The target is a DUF2267 domain-containing protein from Cystobacterineae. Its binding site is mostly helical, with exposed hydrophobic side chains set among charged ones and a few loop residues.

Target sequence: MADTPTGGPMSRSEKRHQSHLGRSYAVFIKHLSEVGKLEPGVVECAAVSVINALLHRIQPEEAKDLEAQLPRKLLEFLPKEEGQKPARTYGRTRDDFLRVVAEDLGKDASEVETLVRAVFLGLREHISEGEAQDVESNLPPDLQDLWRRTQ

Starting binder, a 66-residue minibinder: MSAKEKLKLAVEEFEKALAAFKKDKSPENEAAAEKALEEVLKYAQVANGLHIFFPHKRKEDYVLNQ

Modelled complex:
Amino acid sequence: MADTPTGGPMSRSEKRHQSHLGRSYAVFIKHLSEVGKLEPGVVECAAVSVINALLHRIQPEEAKDLEAQLPRKLLEFLPKEEGQKPARTYGRTRDDFLRVVAEDLGKDASEVETLVRAVFLGLREHISEGEAQDVESNLPPDLQDLWRRTQ
Amino acid sequence: MSAKEKLKLAVEEFEKALAAFKKDKSPENEAAAEKALEEVLKYAQVANGLHIFFPHKRKEDYVLNQ
């Protein structure tokens, strides 16, 4: 496939292959630590909580596409939603999202917003631009604020 | 040694292991960086009072199972 790179975005097969090879968990956590200026253990917990909550808010097909670009070790920490378990209520609003993460981390809501924005920024830099746009289009408007760089 | 002191040492070891992995991306070096990160998580939870649920990897799986 010598001719692949010039026609547009990577094929589905190439996207999967590259995401598998380039998605070291330790590198990912260090990246988030650097972006957020947070201790690695804190940011690891934040990332697990934030990404789990995010996956519960987007469409299942989009969640699968996002997961394909994430480190496998990270996904091993996340439950798959089965629909029958008496599950945590994630809610639908921005405040519900922040509350879920705050509960997970034992942090104040104000610290959680900063952590969420840091994780989202690092996540956006890690995944393809096309995937970042797809995630954004799947989010309710009040969560899009957290996902977007609003500079 | 306190949890905060153990955390500081664990972070230093993680940084060293990660630098080694970035220099030589072998599976062995990746596993070493991940193992060091598990130590960081263990002490970070104690030192920072974190309460996190890992449904597949409970605290006992990475804290008590040695």

All structures and binding outcomes here come from computation, and none from experiment. In the starting model, the binder's first helix lies against target Ala26, Val27 and Lys30, its second helix crosses target Tyr25, Pro40, Gly41 and Glu44, and the following loop reaches target Cys45, Val48 and Phe77. Each mutant is made from, and compared with, the working design, meaning the best one so far.

## Mutant 1: V40T

Binder Val40, in the second helix, rests on target Pro40. Replacing it with threonine is predicted to impair binding. Thr40 hydrogen-bonds to the backbone of target Gly41, and binder Val11 meets Pro40, but these gains may not repay the cost of partly burying a hydroxyl.

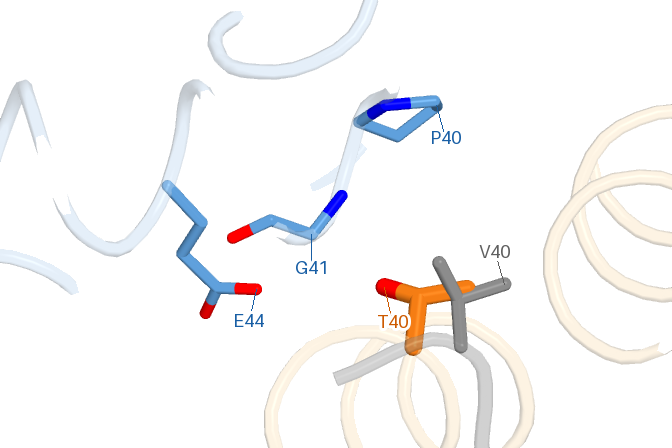
V40T beside target Pro40, Gly41 and Glu44, with the old side chain gray, the new one orange and target residues blue. These views use one predicted model apiece and draw its polar contacts as dashes; the discussion ignores those that don't recur across predictions.

## Mutant 2: E15R+F21Y+I52H

Binder Glu15 forms a salt bridge with target Lys30, Phe21 lies on target Ser24 and Val27, and Ile52 contacts target Cys45 and Leu105. Changing all three is predicted to impair binding severely. No reliable pose emerges. Repulsion between Arg15 and Lys30 is plausible, but cannot be separated from the other changes.

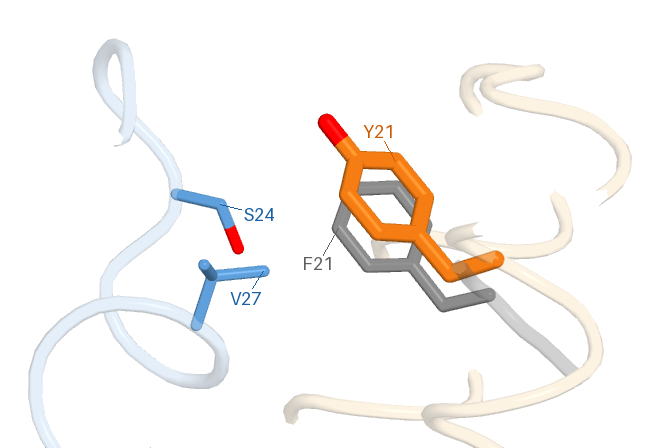
F21Y with target Ser24 and Val27.

## Mutant 3: E15I+L41N

This mutant replaces binder Glu15, the partner of target Lys30, and Leu41, which leans on target Glu44. The pair is predicted to impair binding greatly, and the binder's placement becomes uncertain. Losing either the charge pair or the leucine's nonpolar surface could be responsible.

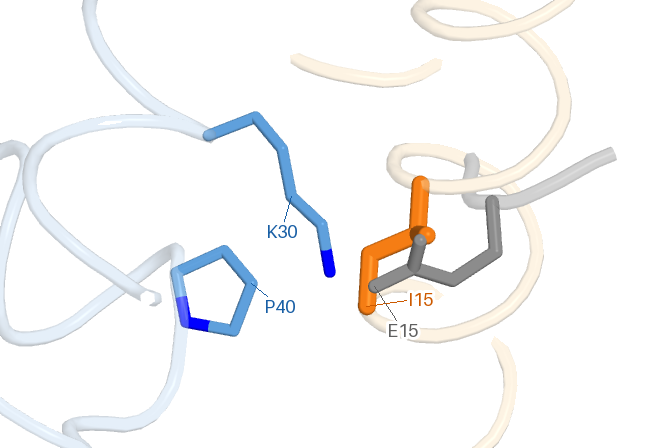
E15I overlaid on the working design's pose, near target Lys30 and Pro40.

## Mutant 4: F54V

Phe54, in the binder's loop, sits against target Val48. A valine here is predicted to improve binding, and the mutant becomes the working design. Val54 only grazes target Phe77, but the binder shifts: its Val11 reaches target Pro40, and its Glu38 pairs with target Lys73 and contacts Phe77. Binder Leu18 and Leu50 leave target Val27 and Cys45, respectively. The smaller side chain may let the helices settle more favorably.

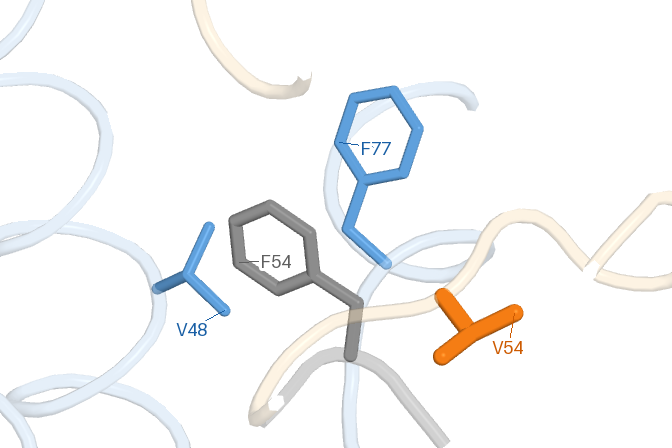
F54V with target Val48 and Phe77.

## Mutant 5: E30R+P55A

Binder Glu30, in the second helix, hydrogen-bonds to target Ser24, while loop residue Pro55 rests on target Phe77. Mutating both is predicted to impair binding sharply. Without a dependable pose, the loss of the hydrogen bond and a more flexible loop both remain possible causes.

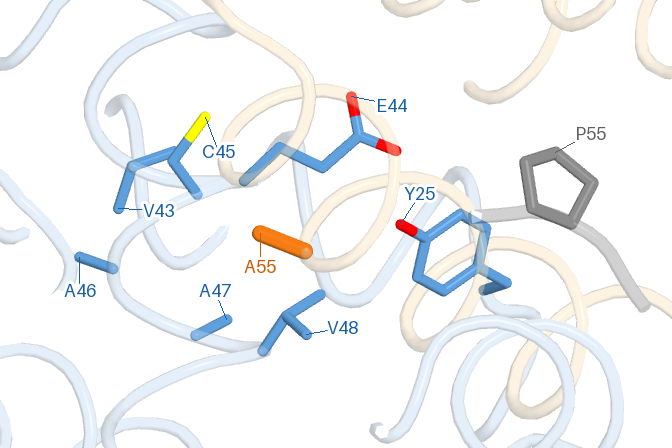
P55A overlaid on the working design's pose, with target residues including Tyr25, Glu44, Cys45 and Val48.

## Mutant 6: E38K

Glu38, on the binder's second helix, forms a salt bridge with target Lys73 and touches Phe77. Reversing its charge is predicted to impair binding severely. The complex cannot be modelled with confidence, probably because an attraction to Lys73 has become a repulsion.

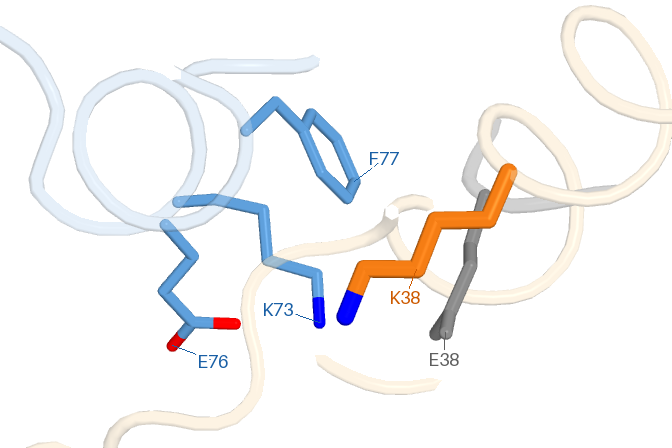
E38K overlaid on the working design's pose, near target Lys73, Glu76 and Phe77.

## Mutant 7: V40R+P55L

Binder Val40 now lightly touches target Pro40, Gly41 and Glu44, and binder Pro55 lies on target Phe77. Together the mutations are predicted to impair binding greatly, leaving no trustworthy pose. Arginine may be too bulky so close to the target helix, though removing the proline could also matter.

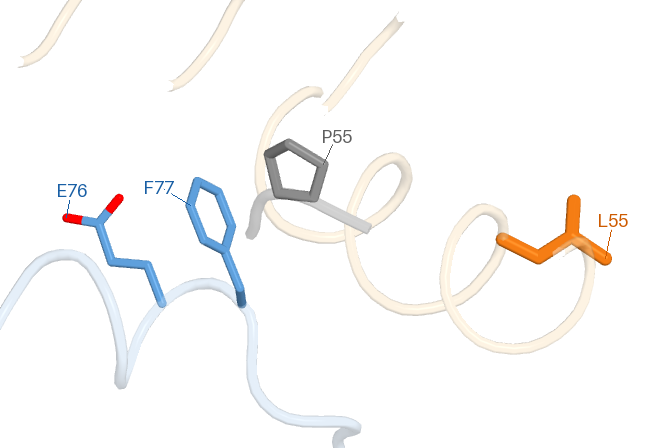
P55L overlaid on the working design's pose, beside target Glu76 and Phe77.

## Mutant 8: K25P+L41R+H56R

Lys25, between the binder's helices, has no lasting target contact. Binder Leu41 touches target Glu44, Cys45 and Phe77, with a backbone hydrogen bond to Glu44, and binder His56 lies against target Lys80. The combination is predicted to improve binding, so all three mutations carry forward.

In the shifted pose, Arg41 forms a salt bridge with Glu44 while staying on Phe77, Pro25 brushes target Leu21, and Arg56 has no regular partner. Binder Leu18 and Lys22 meet target Val27 and Leu50 regains Cys45, while binder Glu34 and Glu38 lose contacts around target Lys73 and Phe77. The new salt bridge is an appealing explanation, but R41's introduction is not tested alone.

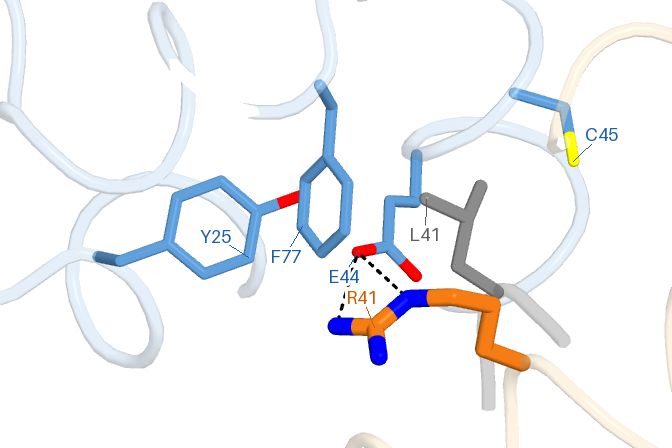
L41R among target Tyr25, Glu44, Cys45 and Phe77.

## Mutant 9: V40H

In the new working design, binder Val40 just reaches target Gly41. Histidine in its place is predicted to impair binding strongly, even though it lies against target Pro40 and Gly41 and hydrogen-bonds to the latter's backbone. A larger, polar ring probably fits poorly where the helices approach so closely.

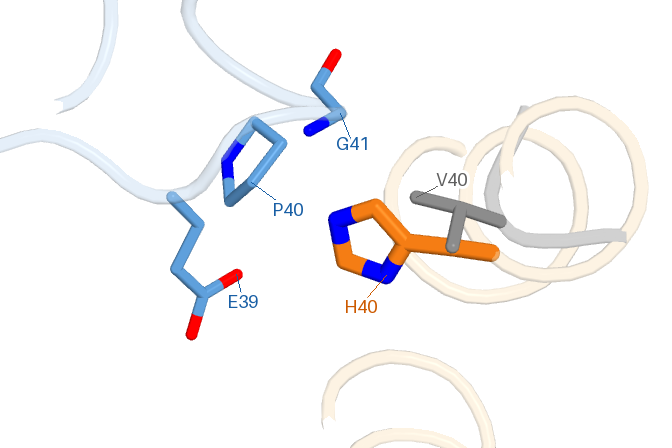
V40H with target Glu39, Pro40 and Gly41.

## Mutant 10: E15K+R56L

Binder Glu15 pairs with target Lys30, whereas Arg56 makes no consistent contact. This mutant is predicted to impair binding. The pose moves, Lys15 lies along Lys30 without a salt bridge, and Leu56 skims target Pro79. The lost charge pair is a likely contributor.

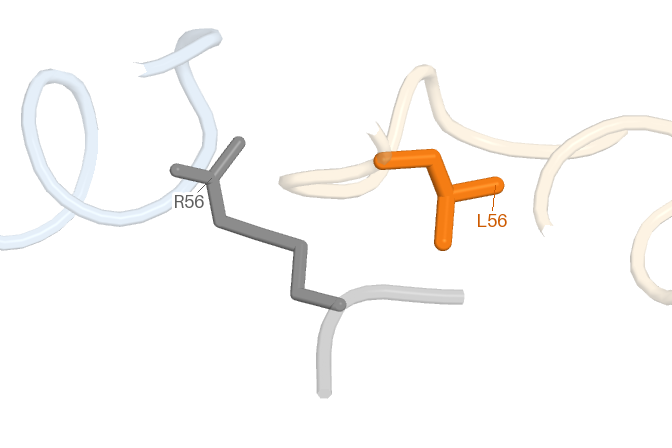
R56L with the old binder overlaid on the new pose, and no target residue near enough to draw.

## Mutant 11: K22E+R41K+R56L

Binder Lys22 touches target Val27, Arg41 engages target Glu44 and Phe77, and Arg56 has no stable partner. The three mutations are predicted to impair binding by a wide margin. Lys41 keeps the salt bridge but loses Phe77, Glu22 hardly reaches Val27, and Leu56 stays unengaged. This suggests that a positive charge at position 41 is not sufficient, although the other mutations may share the blame.

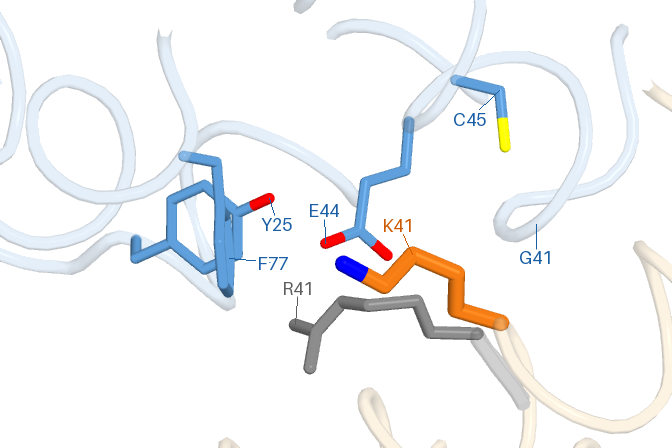
R41K with target Tyr25, Gly41, Glu44, Cys45 and Phe77.

## Mutant 12: R41I+R56L

Binder Arg41, which spans target Glu44 and Phe77, again changes along with the unengaged Arg56. The result is predicted to impair binding heavily. Ile41 contacts target Gly41, Glu44 and Cys45, and Leu56 finds no partner. Binder Arg58 picks up Phe77, while Leu50 leaves Cys45. Nonpolar contact at position 41 seemingly cannot replace the arginine's salt bridge and reach.

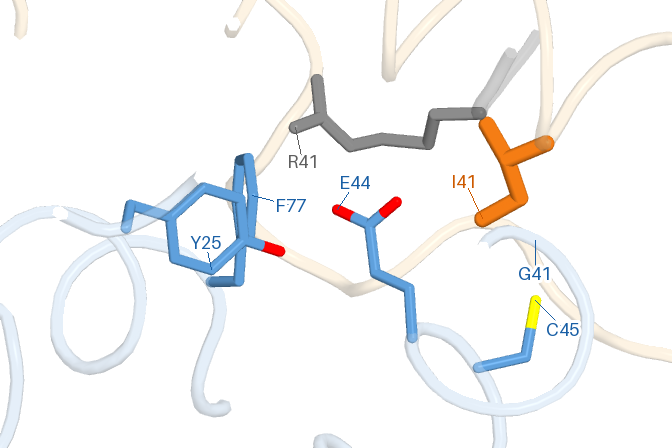
R41I with target Tyr25, Gly41, Glu44, Cys45 and Phe77.

## Mutant 13: E15T+L50Y+D61Y

Binder Glu15 pairs with target Lys30, loop residue Leu50 covers target Cys45 and Leu105, and Asp61 has no persistent contact. Replacing them is predicted to impair binding. Thr15 hydrogen-bonds to Lys30, Tyr50 trades Leu105 for target Lys107, and Tyr61 remains free. Binder Glu34 gains a hydrogen bond to the backbone of target Ala26, which may not offset the lost salt bridge and leucine contact.

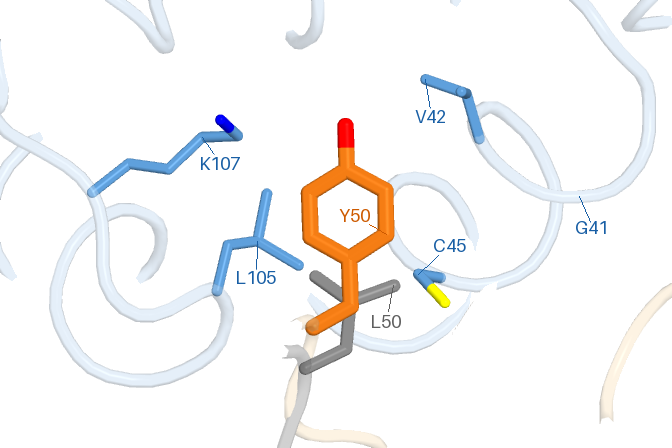
L50Y among target Gly41, Val42, Cys45, Leu105 and Lys107.

## Mutant 14: V40T

Threonine is tried again, now with binder Val40 only grazing target Gly41. Here too it is predicted to impair binding. Thr40 brushes target Pro40 and Gly41, binder Phe21 and Glu30 gain contacts with target His20, and binder Ala44 meets target Val42. These contacts do not explain the loss, but the repeat suggests a preference for a nonpolar side chain.

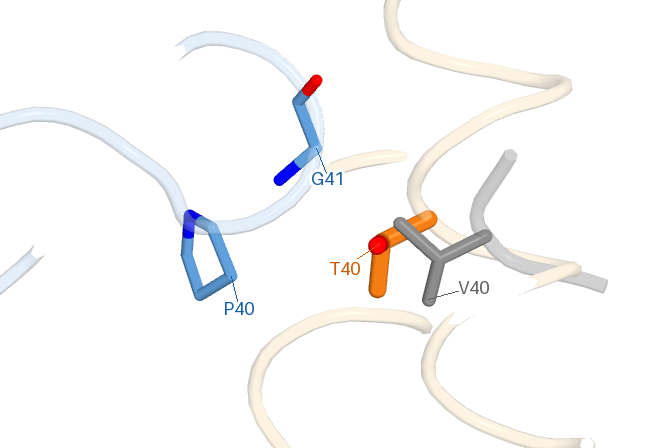
V40T beside target Pro40 and Gly41.

## Mutant 15: L7E+N48H

Leu7, in the binder's first helix, has no sustained target contact, and Asn48, in the second, only skims target Val42. The two mutations are predicted to improve binding and join the working design. His48 settles on Val42 and makes a backbone hydrogen bond to target Lys107, while binder Gln45 gains target Cys45. Glu7 lies near the like-charged target Glu39, so His48 seems the likelier source of the gain, though neither is tested alone.

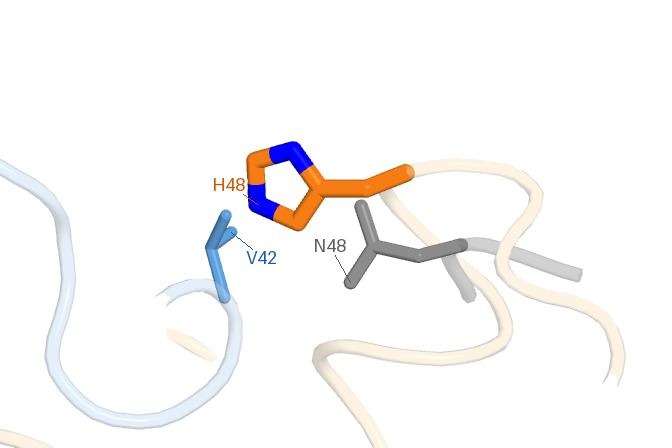
N48H next to target Val42.

## Mutant 16: E7L+G49N+P55A

Binder Glu7 sits near target Glu39. In the binder's loop, Gly49 lightly touches target Leu105, Gly106 and Lys107, and Pro55 grazes target Phe77. Mutating the three is predicted to impair binding. Leu7 brushes Glu39, Asn49 keeps only a faint contact with Leu105, and Ala55 disengages. Binder Phe14 gains target Lys30 and His48 hydrogen-bonds to Glu39, but Gln45 leaves target Cys45. The glycine and proline may matter through the loop's shape.

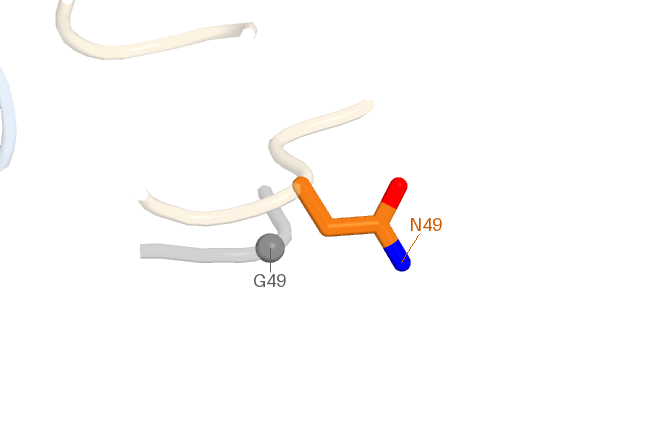
G49N, with no target residue near enough to draw.

## Mutant 17: L37N+R41Y

Binder Leu37 nestles among target Tyr25, Ile29 and Glu44, and binder Arg41 pairs with Glu44 and rests on target Phe77. This double mutant is predicted to impair binding severely. Asn37 keeps Tyr25 and hydrogen-bonds to Glu44 but loses Ile29, while Tyr41 touches Glu44 and Phe77 without a salt bridge. Binder Phe21, Gln45 and His51 also lose contacts. Giving up both a hydrophobic anchor and a charge pair probably accounts for the drop.

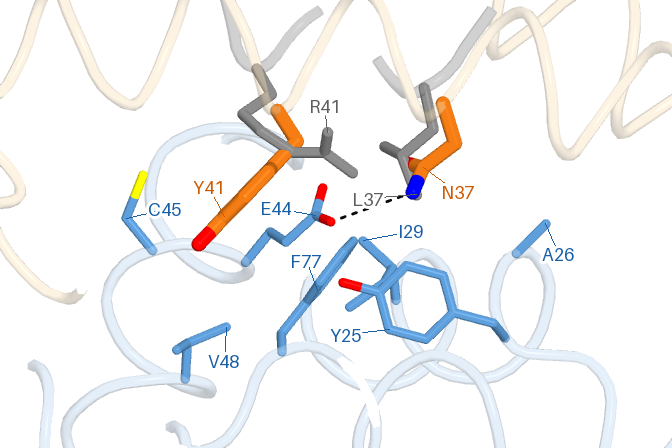
L37N+R41Y with target residues including Tyr25, Ile29, Glu44 and Phe77.

## The resulting design

Mutant 15 is the best overall. It carries L7E+K25P+L41R+N48H+F54V+H56R and is predicted to bind far better than the start, with a confidently modelled interface.

Final sequence: MSAKEKEKLAVEEFEKALAAFKKDPSPENEAAAEKALEEVRKYAQVAHGLHIFVPRKRKEDYVLNQ

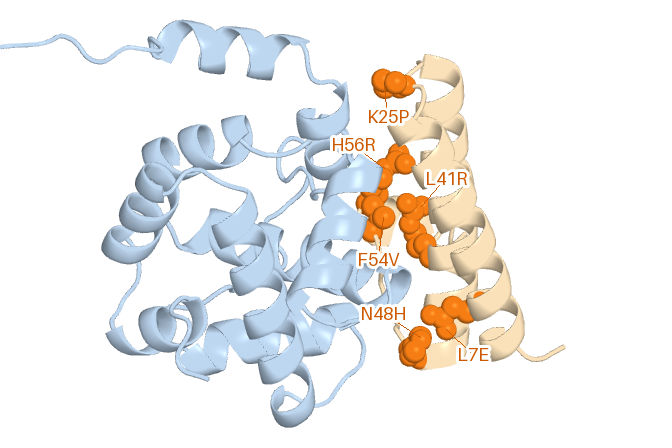
The whole final complex, with the target pale blue, the binder pale orange and side chains that differ from the start as orange spheres.

The predictions favor a hydrophobic face on the binder's first helix, where Val11, Phe14, Leu18 and Phe21 together cover target Pro40, Ala26, Val27 and Leu21. They also favor an acidic residue at binder position 15, facing target Lys30. Every mutant lacking it fares worse, though each has other changes too.

On the second helix, the models prefer hydrophobic Leu37 against target Tyr25 and Ile29, compact, nonpolar Val40 near target Gly41, and a long, positive Arg41 that reaches both target Glu44 and Phe77. Acidic residues at binder positions 34 and 38 suit target Lys73, and His48 covers target Val42. In the loop, binder Leu50 and Phe53 supply hydrophobic contact around target Cys45, while His51 and Ile52 form backbone hydrogen bonds with target Leu105 and Asp104.

Single mutations give the firmest guidance: the predictions favor valine over phenylalanine at binder position 54, and disfavor lysine at 38 and polar residues at 40, even those that add a hydrogen bond. Combined mutations argue more tentatively against replacing binder Leu37, Arg41, Gly49 or Pro55.